# A nanobody for a polar edge of a DUF5615 protein

The site on this bacterial DUF5615 domain-containing protein offers a binder little hydrophobic surface. A helix presents the acids E15 and D19 beside the bases R11 and R18, then turns through G21 into a strand, N23 to I25, with N2, E29 and N46 nearby. I will keep those numbers for the target throughout. A binder has to pay for stripping water from these polar groups while negotiating charges of both signs.

Target sequence: MNFLADENIDRQIVETLRDQGNNVIYIPEINPGINDEKVLEIAKENKAILITSDKDFGELVFRRKLISTGVILIRLHGYSTKRKQIIISDFLSNHSSEIENSFSVITKDNIRIRYRID

Starting nanobody: QVQLQESGGGLVQPGGSLRLSCAASGTTISSYDLGWYRQAPGKERELVASIRKDGSIKYAESVEGRFTISRDNVKNTLYLQMNSLKPEDTAMYYCRDYSGFSWGQGTQVTVSS

Backbone model:
Amino acid sequence: MNFLADENIDRQIVETLRDQGNNVIYIPEINPGINDEKVLEIAKENKAILITSDKDFGELVFRRKLISTGVILIRLHGYSTKRKQIIISDFLSNHSSEIENSFSVITKDNIRIRYRID
Amino acid sequence: QVQLQESGGGLVQPGGSLRLSCAASGTTISSYDLGWYRQAPGKERELVASIRKDGSIKYAESVEGRFTISRDNVKNTLYLQMNSLKPEDTAMYYCRDYSGFSWGQGTQVTVSS
């Protein structure tokens, strides 16, 4: 699958996704500090699902349909990197068919997937 | 952008050995983080081994101690030496840029008695 991870996503999480054979665009590897508009342009061009830890950005992108692929919002602050990697790996293994056109929220307590709202 | 071509797959008995090759063109292989991946029938692709630009190497637990990744900068080629092969190692094997976005044709490895 194609993902775009913004600068707030741990590099080790990007590496986990790549180790699983996914294609991941990681913003710090391209141009640290590019604006959100350019981030979205890159996501559109590559048909990539946005991965972010920024709640306001993630919600805005999904609700205004700024990309058509989907959004994954990660809210796992306070967990170790290894714990985050396990949780995200398990999520993708179990929900890969459900994340397109969806807003997925991963928290310490639960996982919520909201399908596209017209 | 590096172009990579896999070769060296084949049929081998359990306990046998194969060496896969990944010939690079268009650029120097040492300028990239590279990896060998495999995909068994009905399974997802998985990283088998990687070598970074700085020479650091990582193996999947399932192959550590049996497989060796290496590169030859003179021949501009990435290798995967596979020893003590098991039926579970049967897969299509790919080499690619670790941060890349496309997959090659791969080379088939079949381990059967």

All structures and binding outcomes here come from computation, and none has been measured. Numbering runs sequentially along each chain, without an antibody scheme.

Initially, the binder's framework residues Y37, L47 and W103 cover the target's R18 to G21. From CDR2, R52 and K58 form salt bridges with the target's E15 and D19, respectively. In CDR3, Y98 lies on the helix, while R96 and F101 engage the strand. Every mutation is in the binder, and each variant is compared with the baseline, the best design so far.

## 1. S99Q/F101T

S99Q/F101T is predicted to bind far worse than the starting design. In CDR3, S99 only grazes the target's R18 and E29, whereas F101 covers N2 and N23 to I25. Threonine would cover much less, but the variant cannot be placed reliably, so this remains an inference.

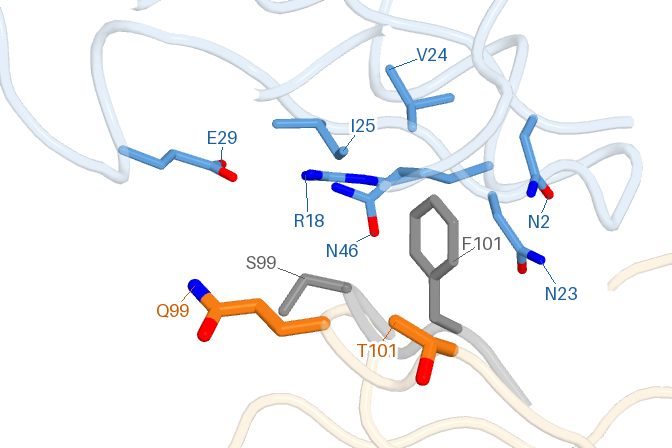
S99Q/F101T laid onto the earlier pose near target N2, R18, N23 to I25 and E29, with old side chains gray, new ones orange and target residues blue. Throughout, dashed lines are the polar contacts of just the one model drawn; the discussion ignores those that don't recur across predictions.

## 2. Y98V/F101M

Following Y98V/F101M, the modelled complex shows improved binding, and this becomes the baseline. Valine gives up tyrosine's hydrogen bonds to the target's D19 and E15 backbone, and merely brushes R18. Methionine keeps the backbone hydrogen bond to N23 and trades contact with V24 for N46. Its flexibility may suit this surface, though the contacts do not readily explain a net gain.

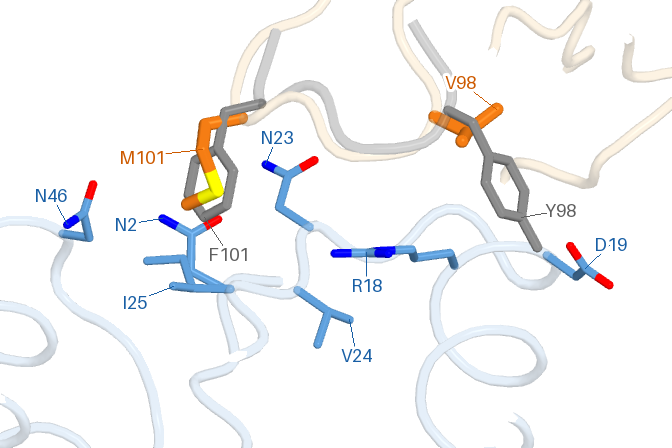
Y98V/F101M beside target N2, R18, D19, N23 to I25 and N46.

## 3. S99W/M101H

S99W/M101H leaves a much weaker predicted binder, with no dependable pose. Tryptophan puts a bulky ring where serine skimmed the target's R18, V24 and E29, while histidine makes the contact with I25 more polar. Either could be costly.

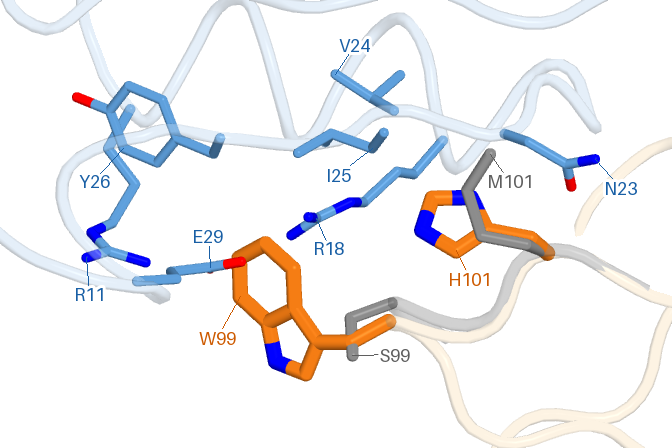
S99W/M101H laid onto the earlier pose near target R18, N23 to Y26 and E29.

## 4. K58Q/G100P

For K58Q/G100P, the computed verdict is a severely impaired binder, whose position is uncertain. Glutamine cannot reproduce K58's salt bridge to the target's D19. G100 has only a glancing contact with N23, but proline there could restrict the CDR3 backbone.

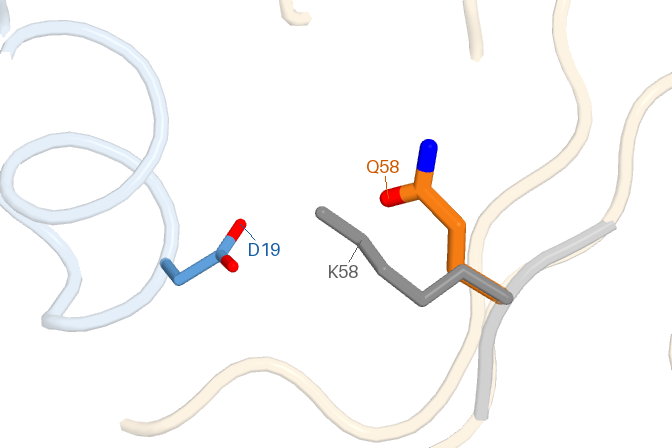
K58Q laid onto the earlier pose beside target D19.

## 5. R96Q/S99N

With R96Q/S99N, the binder is expected to grip far worse, and no clear pose emerges. R96 hydrogen-bonds to the target's N23; glutamine could do so in principle, but is shorter and uncharged. Asparagine's effect near R18 and E29 cannot be separated from this.

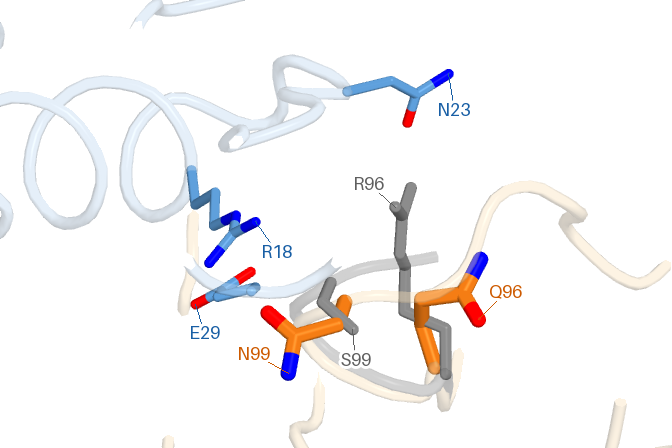
R96Q/S99N laid onto the earlier pose near target R18, N23 and E29.

## 6. R52L/R96K

With R52L/R96K, the predicted hold loosens sharply, leaving the docking unresolved. Lysine retains the charge and donor chemistry that R96 offers the target's N23. Leucine offers E15 nothing in place of R52's salt bridge, making it the likelier culprit.

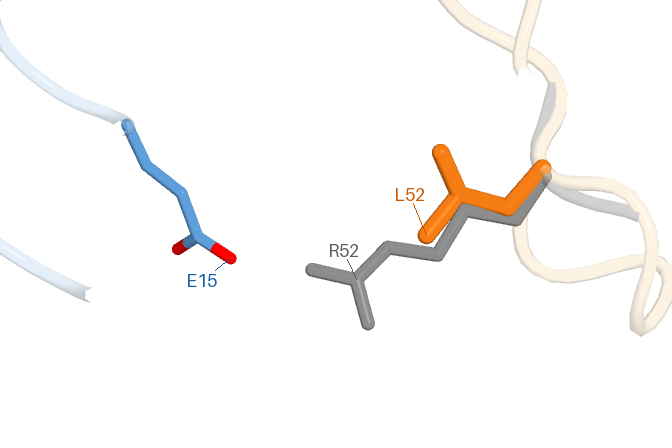
R52L laid onto the earlier pose beside target E15.

## 7. R52K/S99W

R52K/S99W likely binds far worse than the baseline and has no trustworthy pose. Lysine keeps a positive charge for the target's E15, though with different reach and geometry. Tryptophan at 99 has now appeared in two heavy losses, so crowding near R18 and E29 is plausible but unproven.

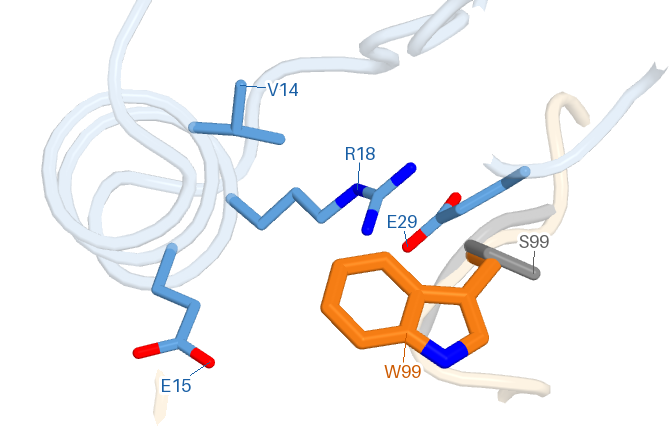
S99W laid onto the earlier pose near target V14, E15, R18 and E29.

## 8. R96K/V98R

Following R96K/V98R, the complex shows greatly improved predicted binding, and both mutations are carried forward. K96 preserves the hydrogen bond to the target's N23. Where valine hardly reached the helix, R98 forms a salt bridge with D19 and a backbone hydrogen bond to R18, and the binder's Y37 gains packing against D19. A long cation suits this acidic patch and probably drives the gain, although the two mutations are not isolated.

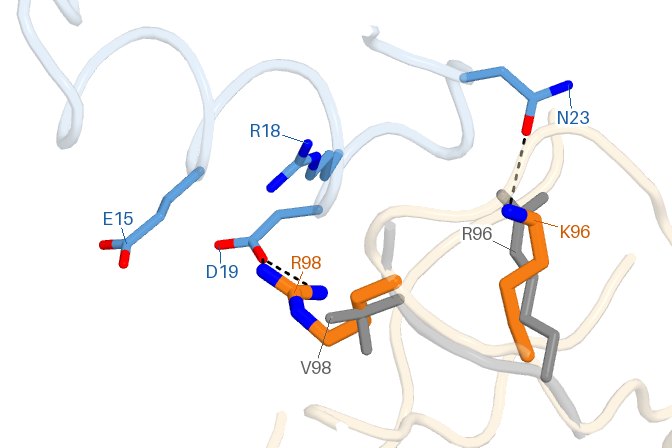
R96K/V98R beside target E15, R18, D19 and N23.

## 9. K58G/S102R

K58G/S102R leaves a far weaker binder in the model. Glycine removes the salt bridge to the target's D19, and the binder's Y37 also loses its packing there. In CDR3, S102 lightly touched N23, while arginine finds no lasting partner. An added charge at 102 apparently cannot replace a paired one at 58.

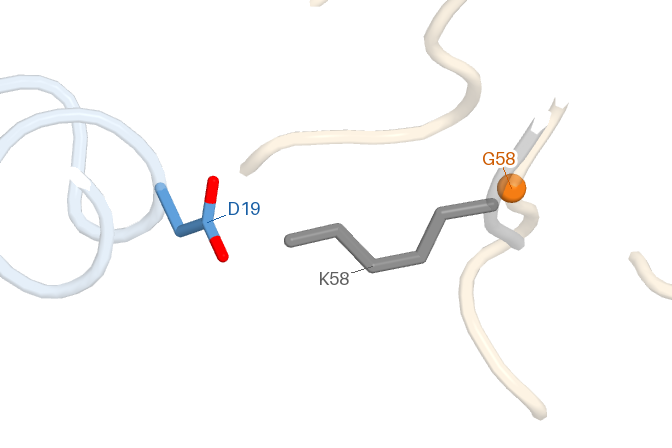
K58G beside target D19.

## 10. S99Q/M101S

The predicted verdict on S99Q/M101S is a badly impaired binder. Q99 actually gains a hydrogen bond and packing with the target's E29. S101 keeps the backbone bond to N23, but loses methionine's contacts with N2, I25 and N46. I infer that this lost coverage outweighs the new polar contact.

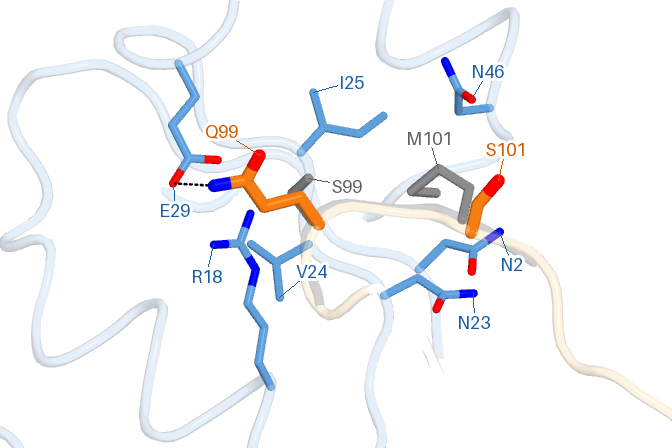
S99Q/M101S beside target N2, R18, N23 to I25, E29 and N46.

## 11. K53I/M101F

With K53I/M101F, the modelled binder grips worse. Neither residue at CDR2 position 53 makes sustained contact with the target. Phenylalanine keeps all of methionine's partners and adds V24, while the binder's Y37 loses its packing on D19. The rigid ring may shift the binder's seating, but the contacts do not settle which mutation is responsible.

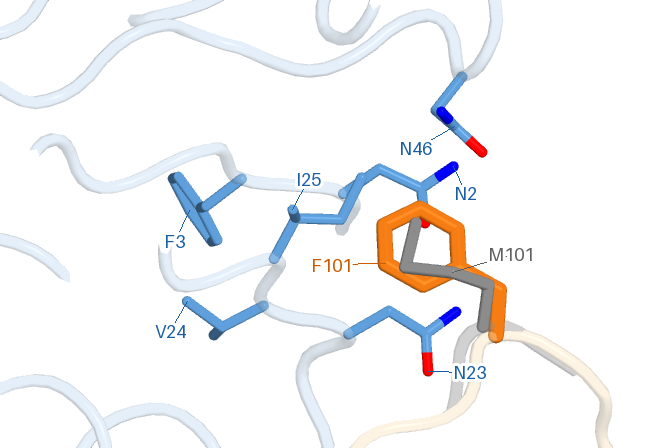
M101F beside target N2, F3, N23 to I25 and N46.

## 12. R52K/R98S

With R52K/R98S, the computed hold loosens greatly, and the binder has no well-defined placement. Serine lacks the charge and reach for R98's salt bridge to the target's D19, while lysine may disturb the pairing with E15. Both acids of the helix could thus be affected together.

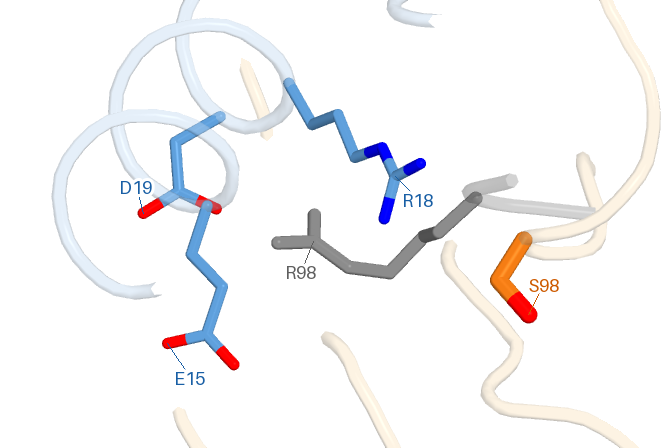
R98S laid onto the earlier pose near target E15, R18 and D19.

## 13. R52Y/S99R

R52Y/S99R is predicted to bind better and becomes the baseline. Y52 replaces the salt bridge to the target's E15 with a hydrogen bond, and the binder's R98 now pairs with both E15 and D19. R99 reaches much further than serine, packing along R18 and forming a salt bridge with E29. It also approaches the like charges of R11 and R18, a cost that the acid may offset.

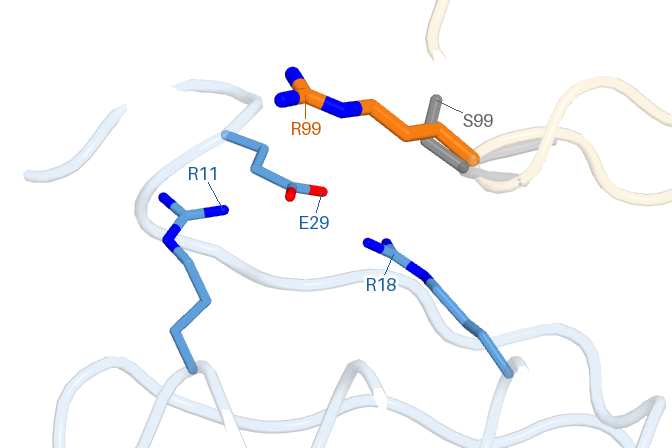
S99R among target R11, R18 and E29.

## 14. Y52V/R98Y

Following Y52V/R98Y, the modelled complex shows impaired binding. Valine loses the hydrogen bond to the target's E15. Y98 still hydrogen-bonds to D19 and the E15 backbone, but supplies neither of arginine's salt bridges, and the binder's Y37 loses packing on R18. Neutral donors seem only a partial substitute for a cation here.

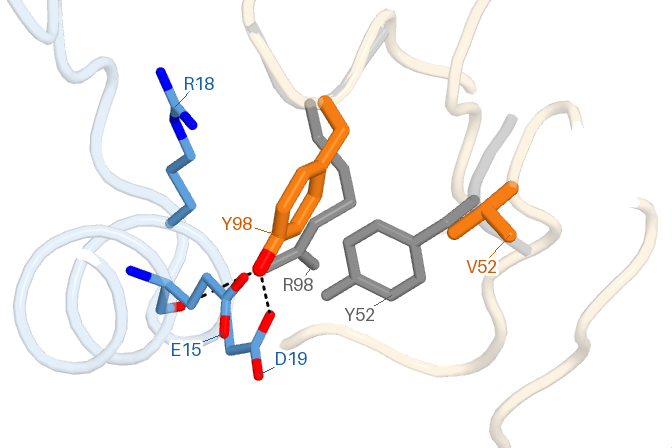
Y52V/R98Y beside target E15, R18 and D19.

## 15. Y52L/R99Y

Y52L/R99Y leaves a much weaker predicted binder. Leucine makes no steady contact with the target's E15. Y99 still lies against R18 and E29 and removes the charge repulsion, but forfeits the salt bridge. The binder's Y37 packing and R98 backbone bond to R18 also disappear, suggesting that the disturbance spreads beyond the mutated positions.

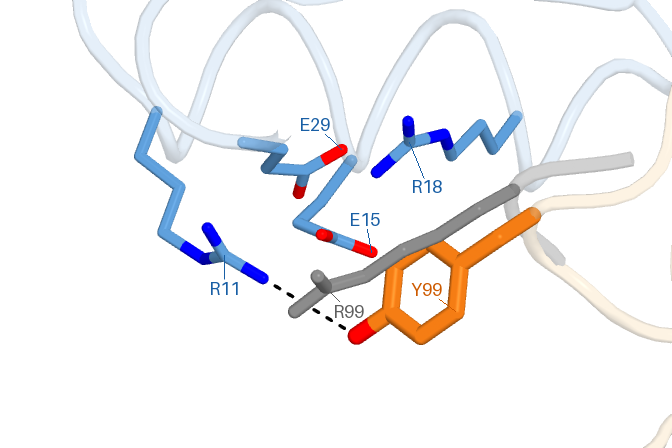
R99Y among target R11, E15, R18 and E29.

## 16. K58D/K96I

For K58D/K96I, the computed verdict is a severely impaired binder with no reliable orientation. Aspartate would face the target's D19 with a like charge where lysine formed a salt bridge. Isoleucine cannot replace K96's side-chain hydrogen bonding to N23. Either change could undermine the interface.

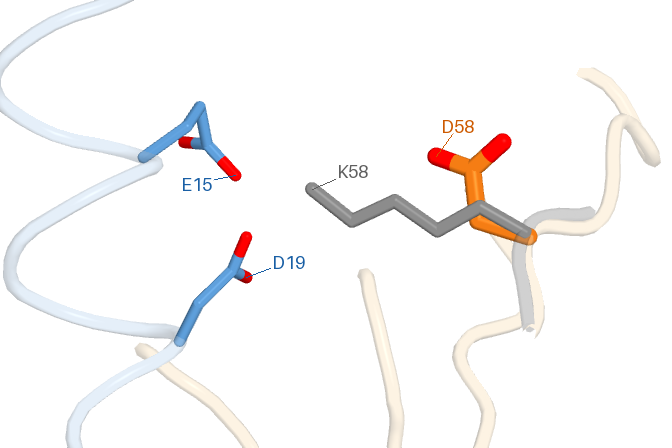
K58D laid onto the earlier pose near target E15 and D19.

## 17. Y52N/G100Y

With Y52N/G100Y, the binder is expected to grip far worse. Asparagine is polar but apparently too short to keep the hydrogen bond to the target's E15. Y100 only brushes N23, as glycine did, and may constrain the loop. The binder's Y37 also loses packing on R18 and D19.

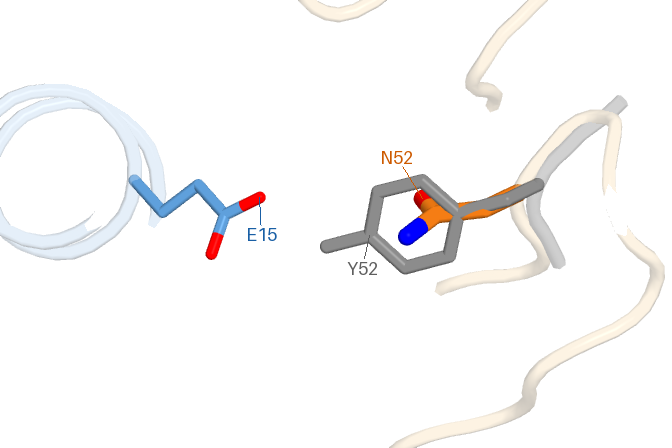
Y52N beside target E15.

## What this target wants

The best design is variant 13, which carries R52Y/R96K/Y98R/S99R/F101M relative to the start. It is predicted to bind far better than the starting nanobody, with a confidently modelled interface.

Final sequence: QVQLQESGGGLVQPGGSLRLSCAASGTTISSYDLGWYRQAPGKERELVASIYKDGSIKYAESVEGRFTISRDNVKNTLYLQMNSLKPEDTAMYYCKDRRGMSWGQGTQVTVSS

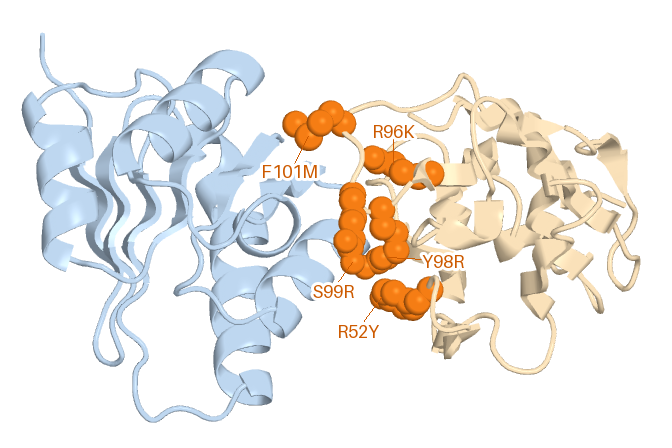
The final complex, with the target pale blue, the binder pale orange and side chains that differ from the start as orange spheres.

The predictions favor long cations placed at the target's acids: the binder's K58 at D19, R98 between E15 and D19, and R99 at E29. Position 52 appears to need a hydrogen-bond donor that reaches E15, as tyrosine and arginine do. Along the strand, the models favor lysine or arginine at 96 for N23, and a sizeable hydrophobic residue at 101, with methionine ahead of phenylalanine. The framework's Y37, L47 and W103 complete the interface around the target's R18 to G21, but are never varied.

The predictions disfavor removing or reversing the charge at 58, aliphatic or short residues at 52, polar replacements at 101, large aromatics at 99 and replacing G100. Because every variant pairs two mutations, these preferences are inferences from recurring patterns.